A binder for this site on the AlpA family phage regulatory protein of Variovorax paradoxus faces a mixed surface. Helices and loops set greasy side chains beside charged ones and exposed backbone, so it must cover the hydrophobic groups without leaving polar groups buried and unpaired. The structures and outcomes here are a model's predictions about the interface, and none is a laboratory measurement.

The target sequence: MQAARLLQEALTLLCSDSTLPLAQTIRRAPDRLLRLPEVERLTGLRRSAIYEQMRKGIFPRSVKAGQRTTAWPESAVQSWIAERMNERTT

The starting nanobody: QVQLQESGGGLVQAGGSLRLSCAASGTIDDIHWMGWYRQAPGKEREFVAAINIYGATLYADSVKGRFTISRDNAKNTVYLQMNSLKPEDTAVYYCAVYEVDYETARFIRYWGQGTQVTVSS

Co-folded model of the target and the binder:
């Protein structure tokens, strides 16, 4: 339930020290958690479509963020979008 | 139905810049994602960049730092500022707008006619 929050906190601690190369540190930067309205804005999907695609295993699964309900890692949502943009077209 | 009109292509020397424009018109309401693809001779069409109605952007790795996508929502127009151009950027550049198919979670793309960009060495 709180695994995504704990992971986010660990990544923040790791990125607070500049002993690592900048490019490596950037790749390990904290992942932002997105709420449903932000996910809708990024993807263009409505709430019902997001949940249907999650049920099908096509859209990234949500996580719980503390006391709040549903959130998505931004990296997962961005990867999903990039995969759709790079699919073969007719 | 959506009609797309690209402009701004041409011939430029390596290291130069060009700015592409694509105006969308038709019966579609707000166009959520707009973008650019390109196709070099003998190669498959490849993704270049995309921008959504709120300004979120995606870039192919080959163009990051050199190309900048932007849009004017009032005009339904997307722009691609191409700086530090290289001969390998030579291609026909296609504007695209996107519709999401809920059943398959795929972006359905509608294409413009393309505009030629040629970068000489």
């Amino acid at each position: 339930m709180q695994a995504a929050r704990l992971l986010q906190e660990a990544l923040t601690l790791l990125c607070s020290d500049s002993t690592l190369p900048l490019a490596q540190t950037i790749r390990r930067a904290p992942d932002r958690l997105l709420r449903l309205p932000e996910v809708e804005r990024l993807t263009g999907l409505r709430r019902s479509a997001i949940y249907e695609q999650m049920r099908k295993g096509i859209f990234p699964r949500s996580v719980k963020a503390g006391q709040r309900t549903t959130a998505w890692p931004e990296s997962a949502v961005q990867s999903w979008i990039a995969e759709r943009m790079n699919e073969r077209t007719t | 139905q959506v009609q797309l009109q690209e402009s701004g292509g041409g011939l430029v020397q390596a290291g130069g810049s060009l700015r592409l424009s694509c105006a969308a018109s038709g019966t579609i309401d707000d166009i959520h994602w707009m973008g650019w693809y390109r196709q070099a001779p003998g190669k498959e069409r490849e993704f270049v960049a995309a921008i959504n109605i709120y300004g979120a952007t995606l870039y192919a790795d080959s163009v990051k730092g050199r190309f900048t996508i932007s849009r004017d929502n009032a005009k339904n127009t997307v722009y691609l500022q191409m700086n530090s151009l290289k001969p390998e950027d030579t291609a026909v550049y296609y504007c695209a707008v996107y519709e999401v198919d809920y059943e398959t979670a795929r972006f359905i793309r509608y294409w413009g006619q393309g505009t030629q960009v040629t970068v000489s060495s």

Residues are numbered sequentially along each chain, without an antibody numbering scheme. Each variant is built on the incumbent, the best design so far, and compared with it.

Changing tyrosine 102 to glutamate, in the binder's CDR3, is predicted to strengthen binding. The tyrosine rests against target Leu45. The glutamate instead forms a salt bridge with Arg46, hydrogen bonds to that residue's backbone and contacts Ala49, while its own backbone bonds to Gln53. Pairing an acid with the target's arginine probably accounts for the gain, and this variant becomes the incumbent.

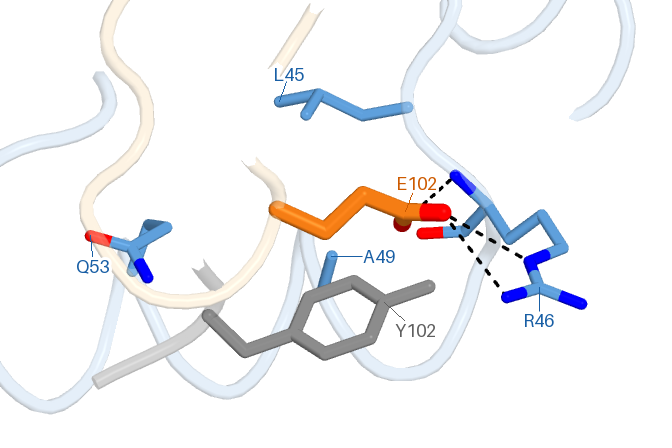
Tyrosine 102 to glutamate, with the old side chain in gray, the new in orange, and target Leu45, Arg46, Ala49 and Gln53 in blue. The close-ups each come from a single predicted structure, whose polar contacts are dashed; the text goes by what most predictions agree on, which may be fewer bonds.

With arginine 109 to glutamate, also in CDR3, the predicted effect is strongly negative. The arginine hydrogen bonds to the backbone of target Met85 and Glu87, and without it the model cannot place the binder reliably. A carboxylate cannot donate to backbone carbonyls and may be repelled by Glu87. Arg109 stays.

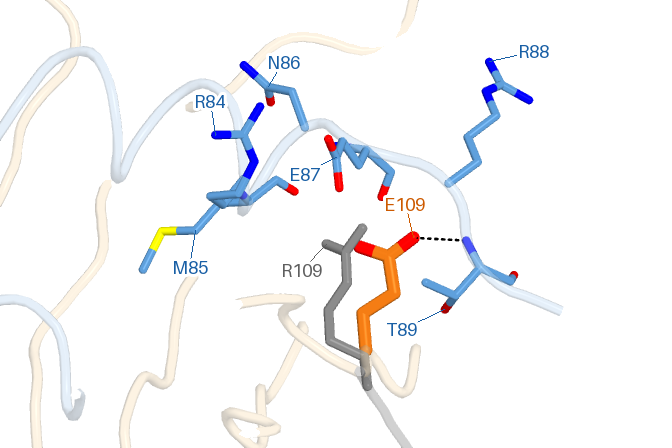
Arginine 109 to glutamate, near target Met85 and Glu87.

The next variant combines tyrosine 54 to leucine and alanine 56 to lysine in CDR2 with tyrosine 98 to tryptophan in CDR3. It underperforms badly in silico and is dropped. In the incumbent, Tyr54 lies against target Arg41, Ala56 grazes Leu42, and Tyr98 touches Met85. The variant has no dependable docking, and although crowding by the larger residues is plausible, no single substitution can be blamed.

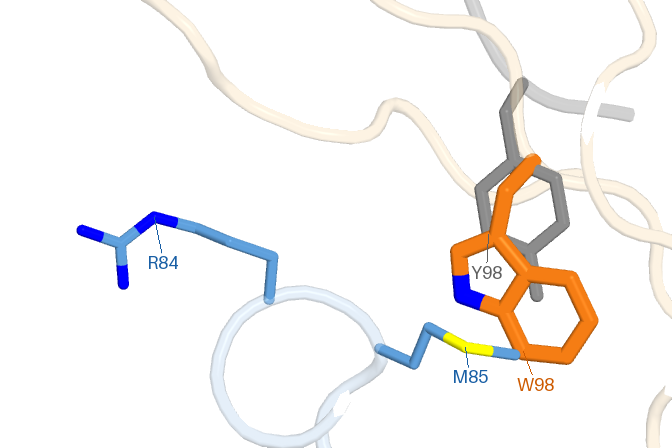
Tyrosine 98 to tryptophan, beside target Arg84 and Met85.

Histidine 32 to proline, in CDR1, makes the nanobody much less likely to bind, by the model. The histidine contacts target Arg41 and Gly44 and hydrogen bonds to their backbone; with proline the placement becomes uncertain. Proline offers little reach and restricts the backbone, so it may distort this loop. It is discarded.

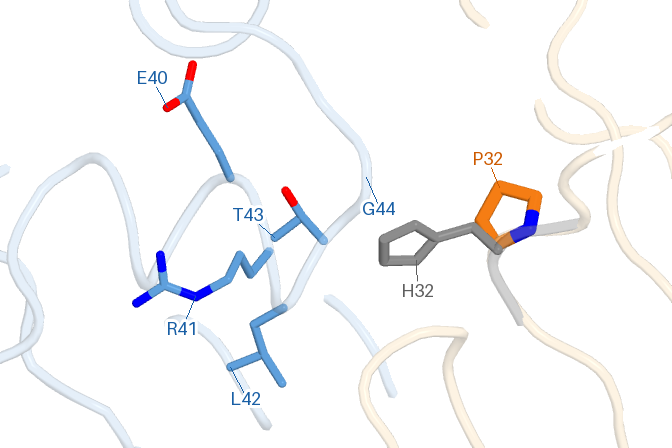
Histidine 32 to proline, laid onto the earlier design's pose near target Arg41 through Gly44.

Together, tyrosine 54 to methionine, threonine 104 to valine and arginine 109 to lysine are predicted to weaken binding. They alter the contact with target Arg41, a glancing contact with Gln53 and the bonds to Met85 and Glu87, and no trustworthy arrangement emerges. Lysine keeps the charge but lacks arginine's spread of hydrogen bond donors, one possible cause among several. None is retained.

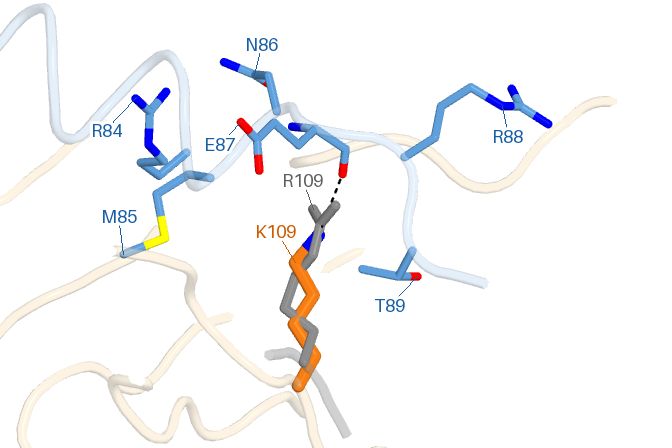
Arginine 109 to lysine, near target Met85 and Glu87.

For tyrosine 54 to glutamine, arginine 106 to lysine and arginine 109 to proline, the predicted effect is negative. The binder's Arg106 only brushes target Glu87, so losing the ring at 54 or the donors at 109 seems the likelier cause. The model settles on no clear complex, and the incumbent stands.

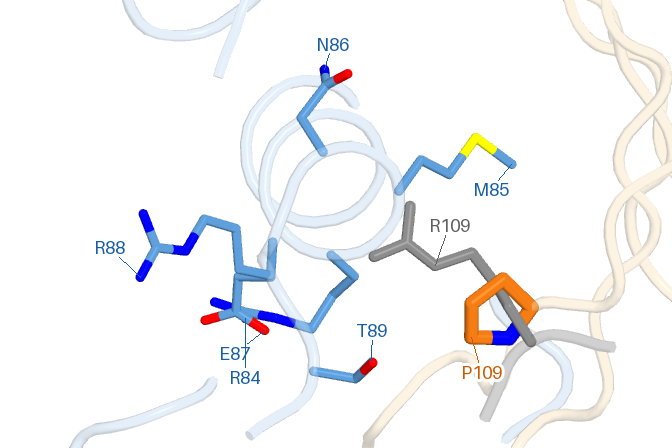
Arginine 109 to proline, near target Met85 and Glu87.

Leucine 58 to serine, in CDR2, underperforms in silico. The leucine makes only light contact with target Gln78, Ile81 and Met85, but serine makes none that persists, and the binder's Trp33 also loses touch with Leu42. Even a peripheral hydrophobic residue may help seat its neighbors, and Leu58 remains.

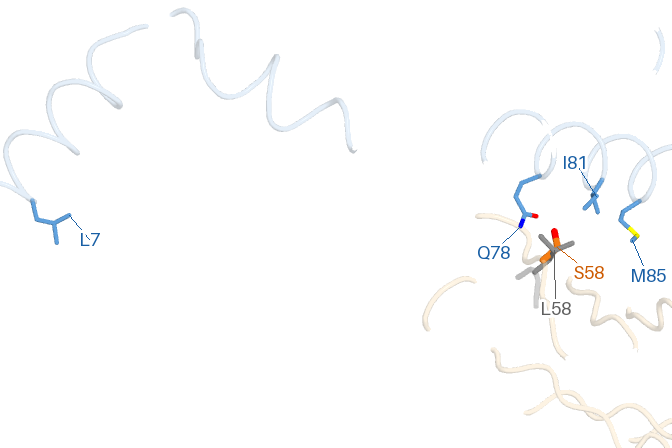
Leucine 58 to serine, facing target Gln78, Ile81 and Met85.

Pairing glutamate 102 to aspartate with phenylalanine 107 to tyrosine, both in CDR3, is predicted to strengthen binding. The shorter acid keeps the contact and backbone hydrogen bond with target Arg46, but loses the salt bridge and its links to Ala49 and Gln53. Tyr107 stays against Arg84 and Met85, trading Trp80 for contact with Thr43 and a bond to its backbone. The binder's Val100 also meets Gly44. The added hydroxyl is an attractive explanation, though its contribution is not isolated. Both substitutions carry forward.

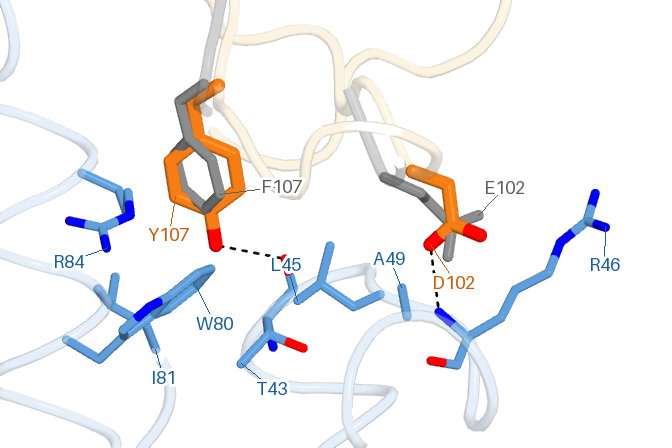
Phenylalanine 107 to tyrosine and glutamate 102 to aspartate, with target Thr43, Arg46, Trp80 and Arg84.

A variant carrying histidine 32 to glutamate, tyrosine 54 to leucine and tyrosine 107 to phenylalanine is far less likely to bind, by the model. All three original residues engage the target's stretch from Arg41 to Gly44, with His32 and Tyr107 bonding to its backbone. Disturbing them at once may explain why the docking becomes unreliable. The set is rejected.

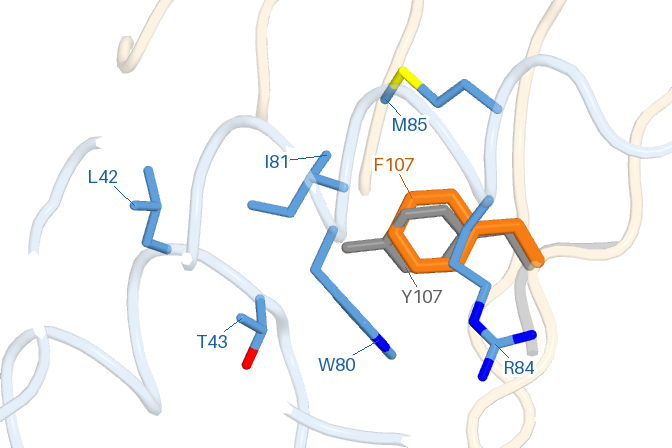
Tyrosine 107 to phenylalanine, among target Thr43, Trp80, Arg84 and Met85.

Histidine 32 to phenylalanine outperforms the incumbent in silico and takes its place. Histidine's bonds to the backbone of target Arg41, Leu42 and Gly44 disappear, and the new ring lies across Leu42, Thr43 and Gly44. The binder's Tyr107 gains contact with Trp80, while Trp33 loses its bond to Leu42 and Ala50 leaves Met85. Covering this surface with a nonpolar ring appears to be worth more than the hydrogen bonds surrendered.

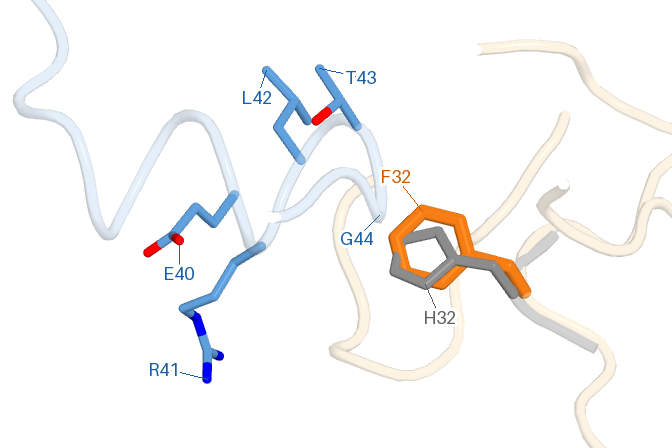
Histidine 32 to phenylalanine, over target Leu42, Thr43 and Gly44.

Combining phenylalanine 32 to histidine, tyrosine 54 to aspartate and tyrosine 98 to methionine leaves predicted binding about the same. His32 bonds to the backbone of target Arg41 but covers less surface, and Asp54 adds a salt bridge to Arg41. Met98 still touches target Met85 but loses the tyrosine's bond to its backbone. With other contacts shifting as well, gains and losses may cancel. The incumbent is kept.

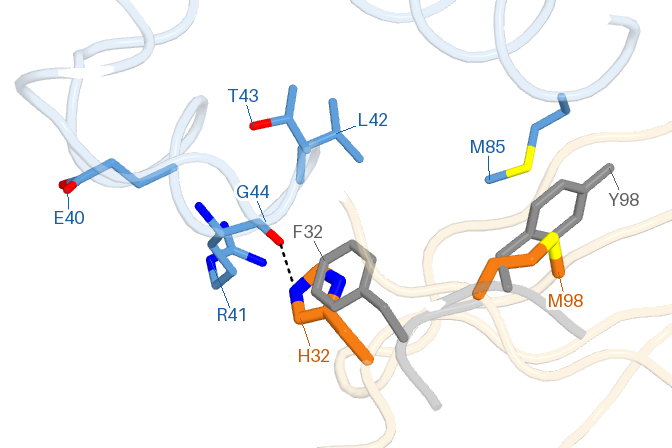
Phenylalanine 32 to histidine and tyrosine 98 to methionine, with target Arg41, Gly44 and Met85.

Tyrosine 54 to aspartate with tyrosine 107 to methionine is predicted to weaken binding sharply, and the model finds no convincing placement. Tyr107 bonds to target Thr43 and spans Trp80, Ile81, Arg84 and Met85, a role that flexible methionine seems ill suited to fill. Since Asp54 was tolerated in the preceding combination, suspicion falls mainly on position 107. Neither substitution is adopted.

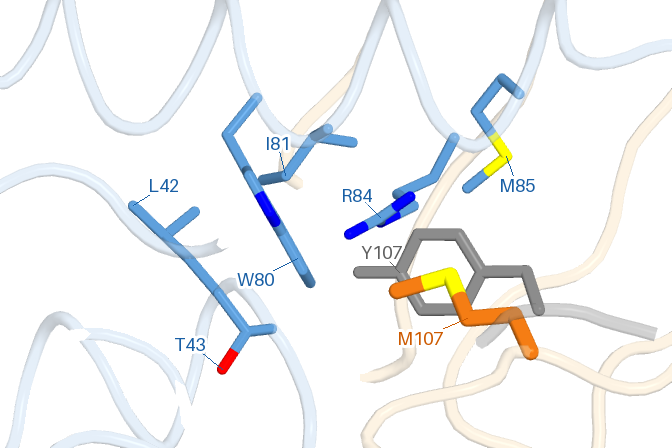
Tyrosine 107 to methionine, among target Thr43, Trp80, Ile81, Arg84 and Met85.

For leucine 58 to valine, the predicted effect is strongly negative, so leucine stays. It now sits against target Gln78 and Met85, whereas valine only skims Gln78 and Ile81. The binder's Phe47 gains contact with Met85, but Tyr98 loses its backbone bond there. Together with the serine result, this suggests that the position needs leucine's reach, and that hydrophobicity alone is insufficient.

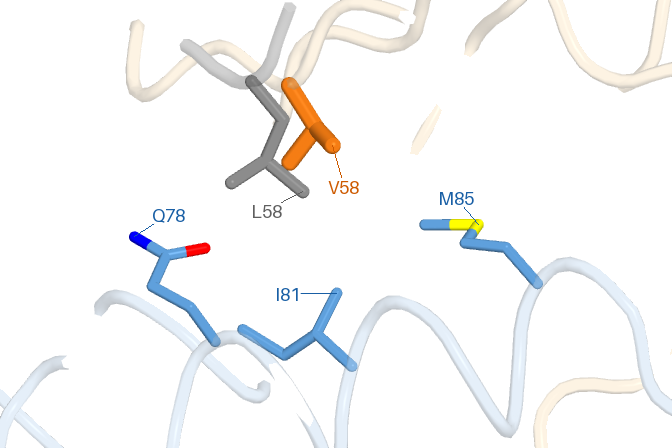
Leucine 58 to valine, facing target Gln78, Ile81 and Met85.

Asparagine 52 to isoleucine, in CDR2, underperforms severely in silico and is set aside. The amide hydrogen bonds to the backbone of target Arg41 and Leu42. Isoleucine would leave those groups without this partner, which may be why no secure binding geometry is found.

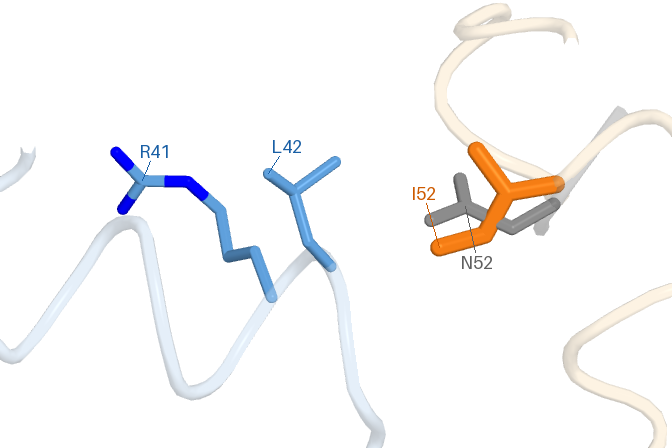
Asparagine 52 to isoleucine, beside target Arg41 and Leu42.

With isoleucine 28 to threonine and aspartate 30 to asparagine in CDR1, plus alanine 56 to proline in CDR2, the nanobody is more likely to bind, by the model. Positions 28 and 30 make no lasting contact with the target before or after. Pro56 fits against target Leu42, which alanine only grazed, and may also stiffen its loop. That is the visible change, but indirect effects of the other two cannot be excluded. All three enter the incumbent.

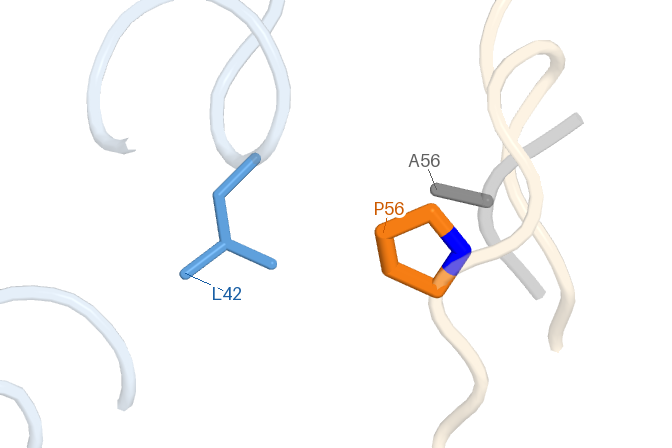
Alanine 56 to proline, beside target Leu42.

Valine 100 to asparagine with arginine 106 to tyrosine, both in CDR3, is predicted to weaken binding greatly. Asn100 keeps valine's contact with target Gly44 and adds a backbone hydrogen bond, while Tyr106 settles against Arg84, which the arginine scarcely reached. However, the binder's Asp102 loses both its bond and its contact with Arg46. The local gains seem to come at the cost of that anchor, and the variant is discarded.

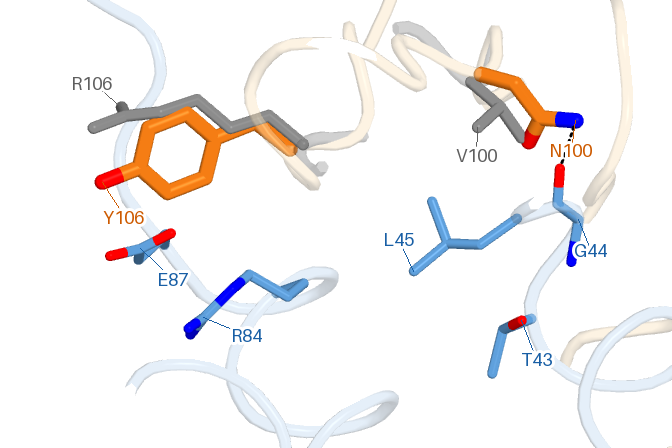
Valine 100 to asparagine and arginine 106 to tyrosine, with target Gly44, Arg84 and Glu87.

The best design overall is therefore the incumbent carrying Thr28, Asn30, Phe32, Pro56, Asp102 and Tyr107. It far outperforms the starting nanobody in silico, and its interface is modelled with confidence.

Its sequence: QVQLQESGGGLVQAGGSLRLSCAASGTTDNIFWMGWYRQAPGKEREFVAAINIYGPTLYADSVKGRFTISRDNAKNTVYLQMNSLKPEDTAVYYCAVYEVDDETARYIRYWGQGTQVTVSS

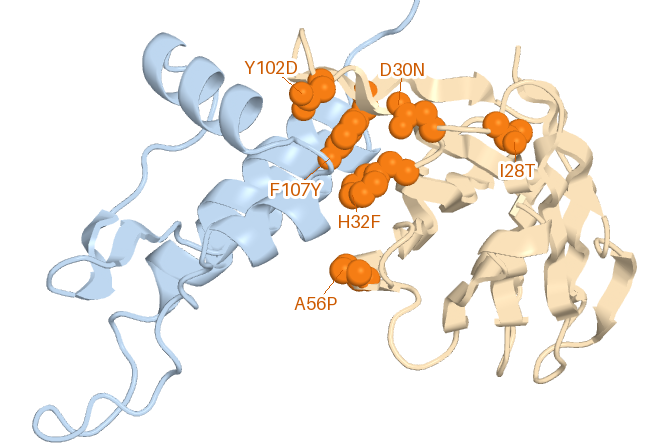
The final complex, with the target in pale blue, the binder in pale orange and side chains that differ from the start as orange spheres.

The predictions favor a binder that covers two neighboring patches. Along target Arg41 to Gly44, they favor a nonpolar ring at binder position 32 and an amide at 52 to bond with the backbone, supported by Tyr54, Pro56 and Val100. Around target Trp80, Ile81, Arg84 and Met85, they favor the aromatic Trp33, Tyr98 and Tyr107, the last also bonding to Thr43, with a full-length leucine at 58. At the edges, they favor an acid at 102, which forms a salt bridge with target Arg46 in the best design, and arginine at 109 to bond with the Met85 backbone.

They disfavor proline at 32, isoleucine at 52, shorter side chains at 58 and an acid at 109. On the weaker evidence of combined substitutions, they also discourage removing the ring at 107 or adding CDR3 contacts that cost the hold on Arg46.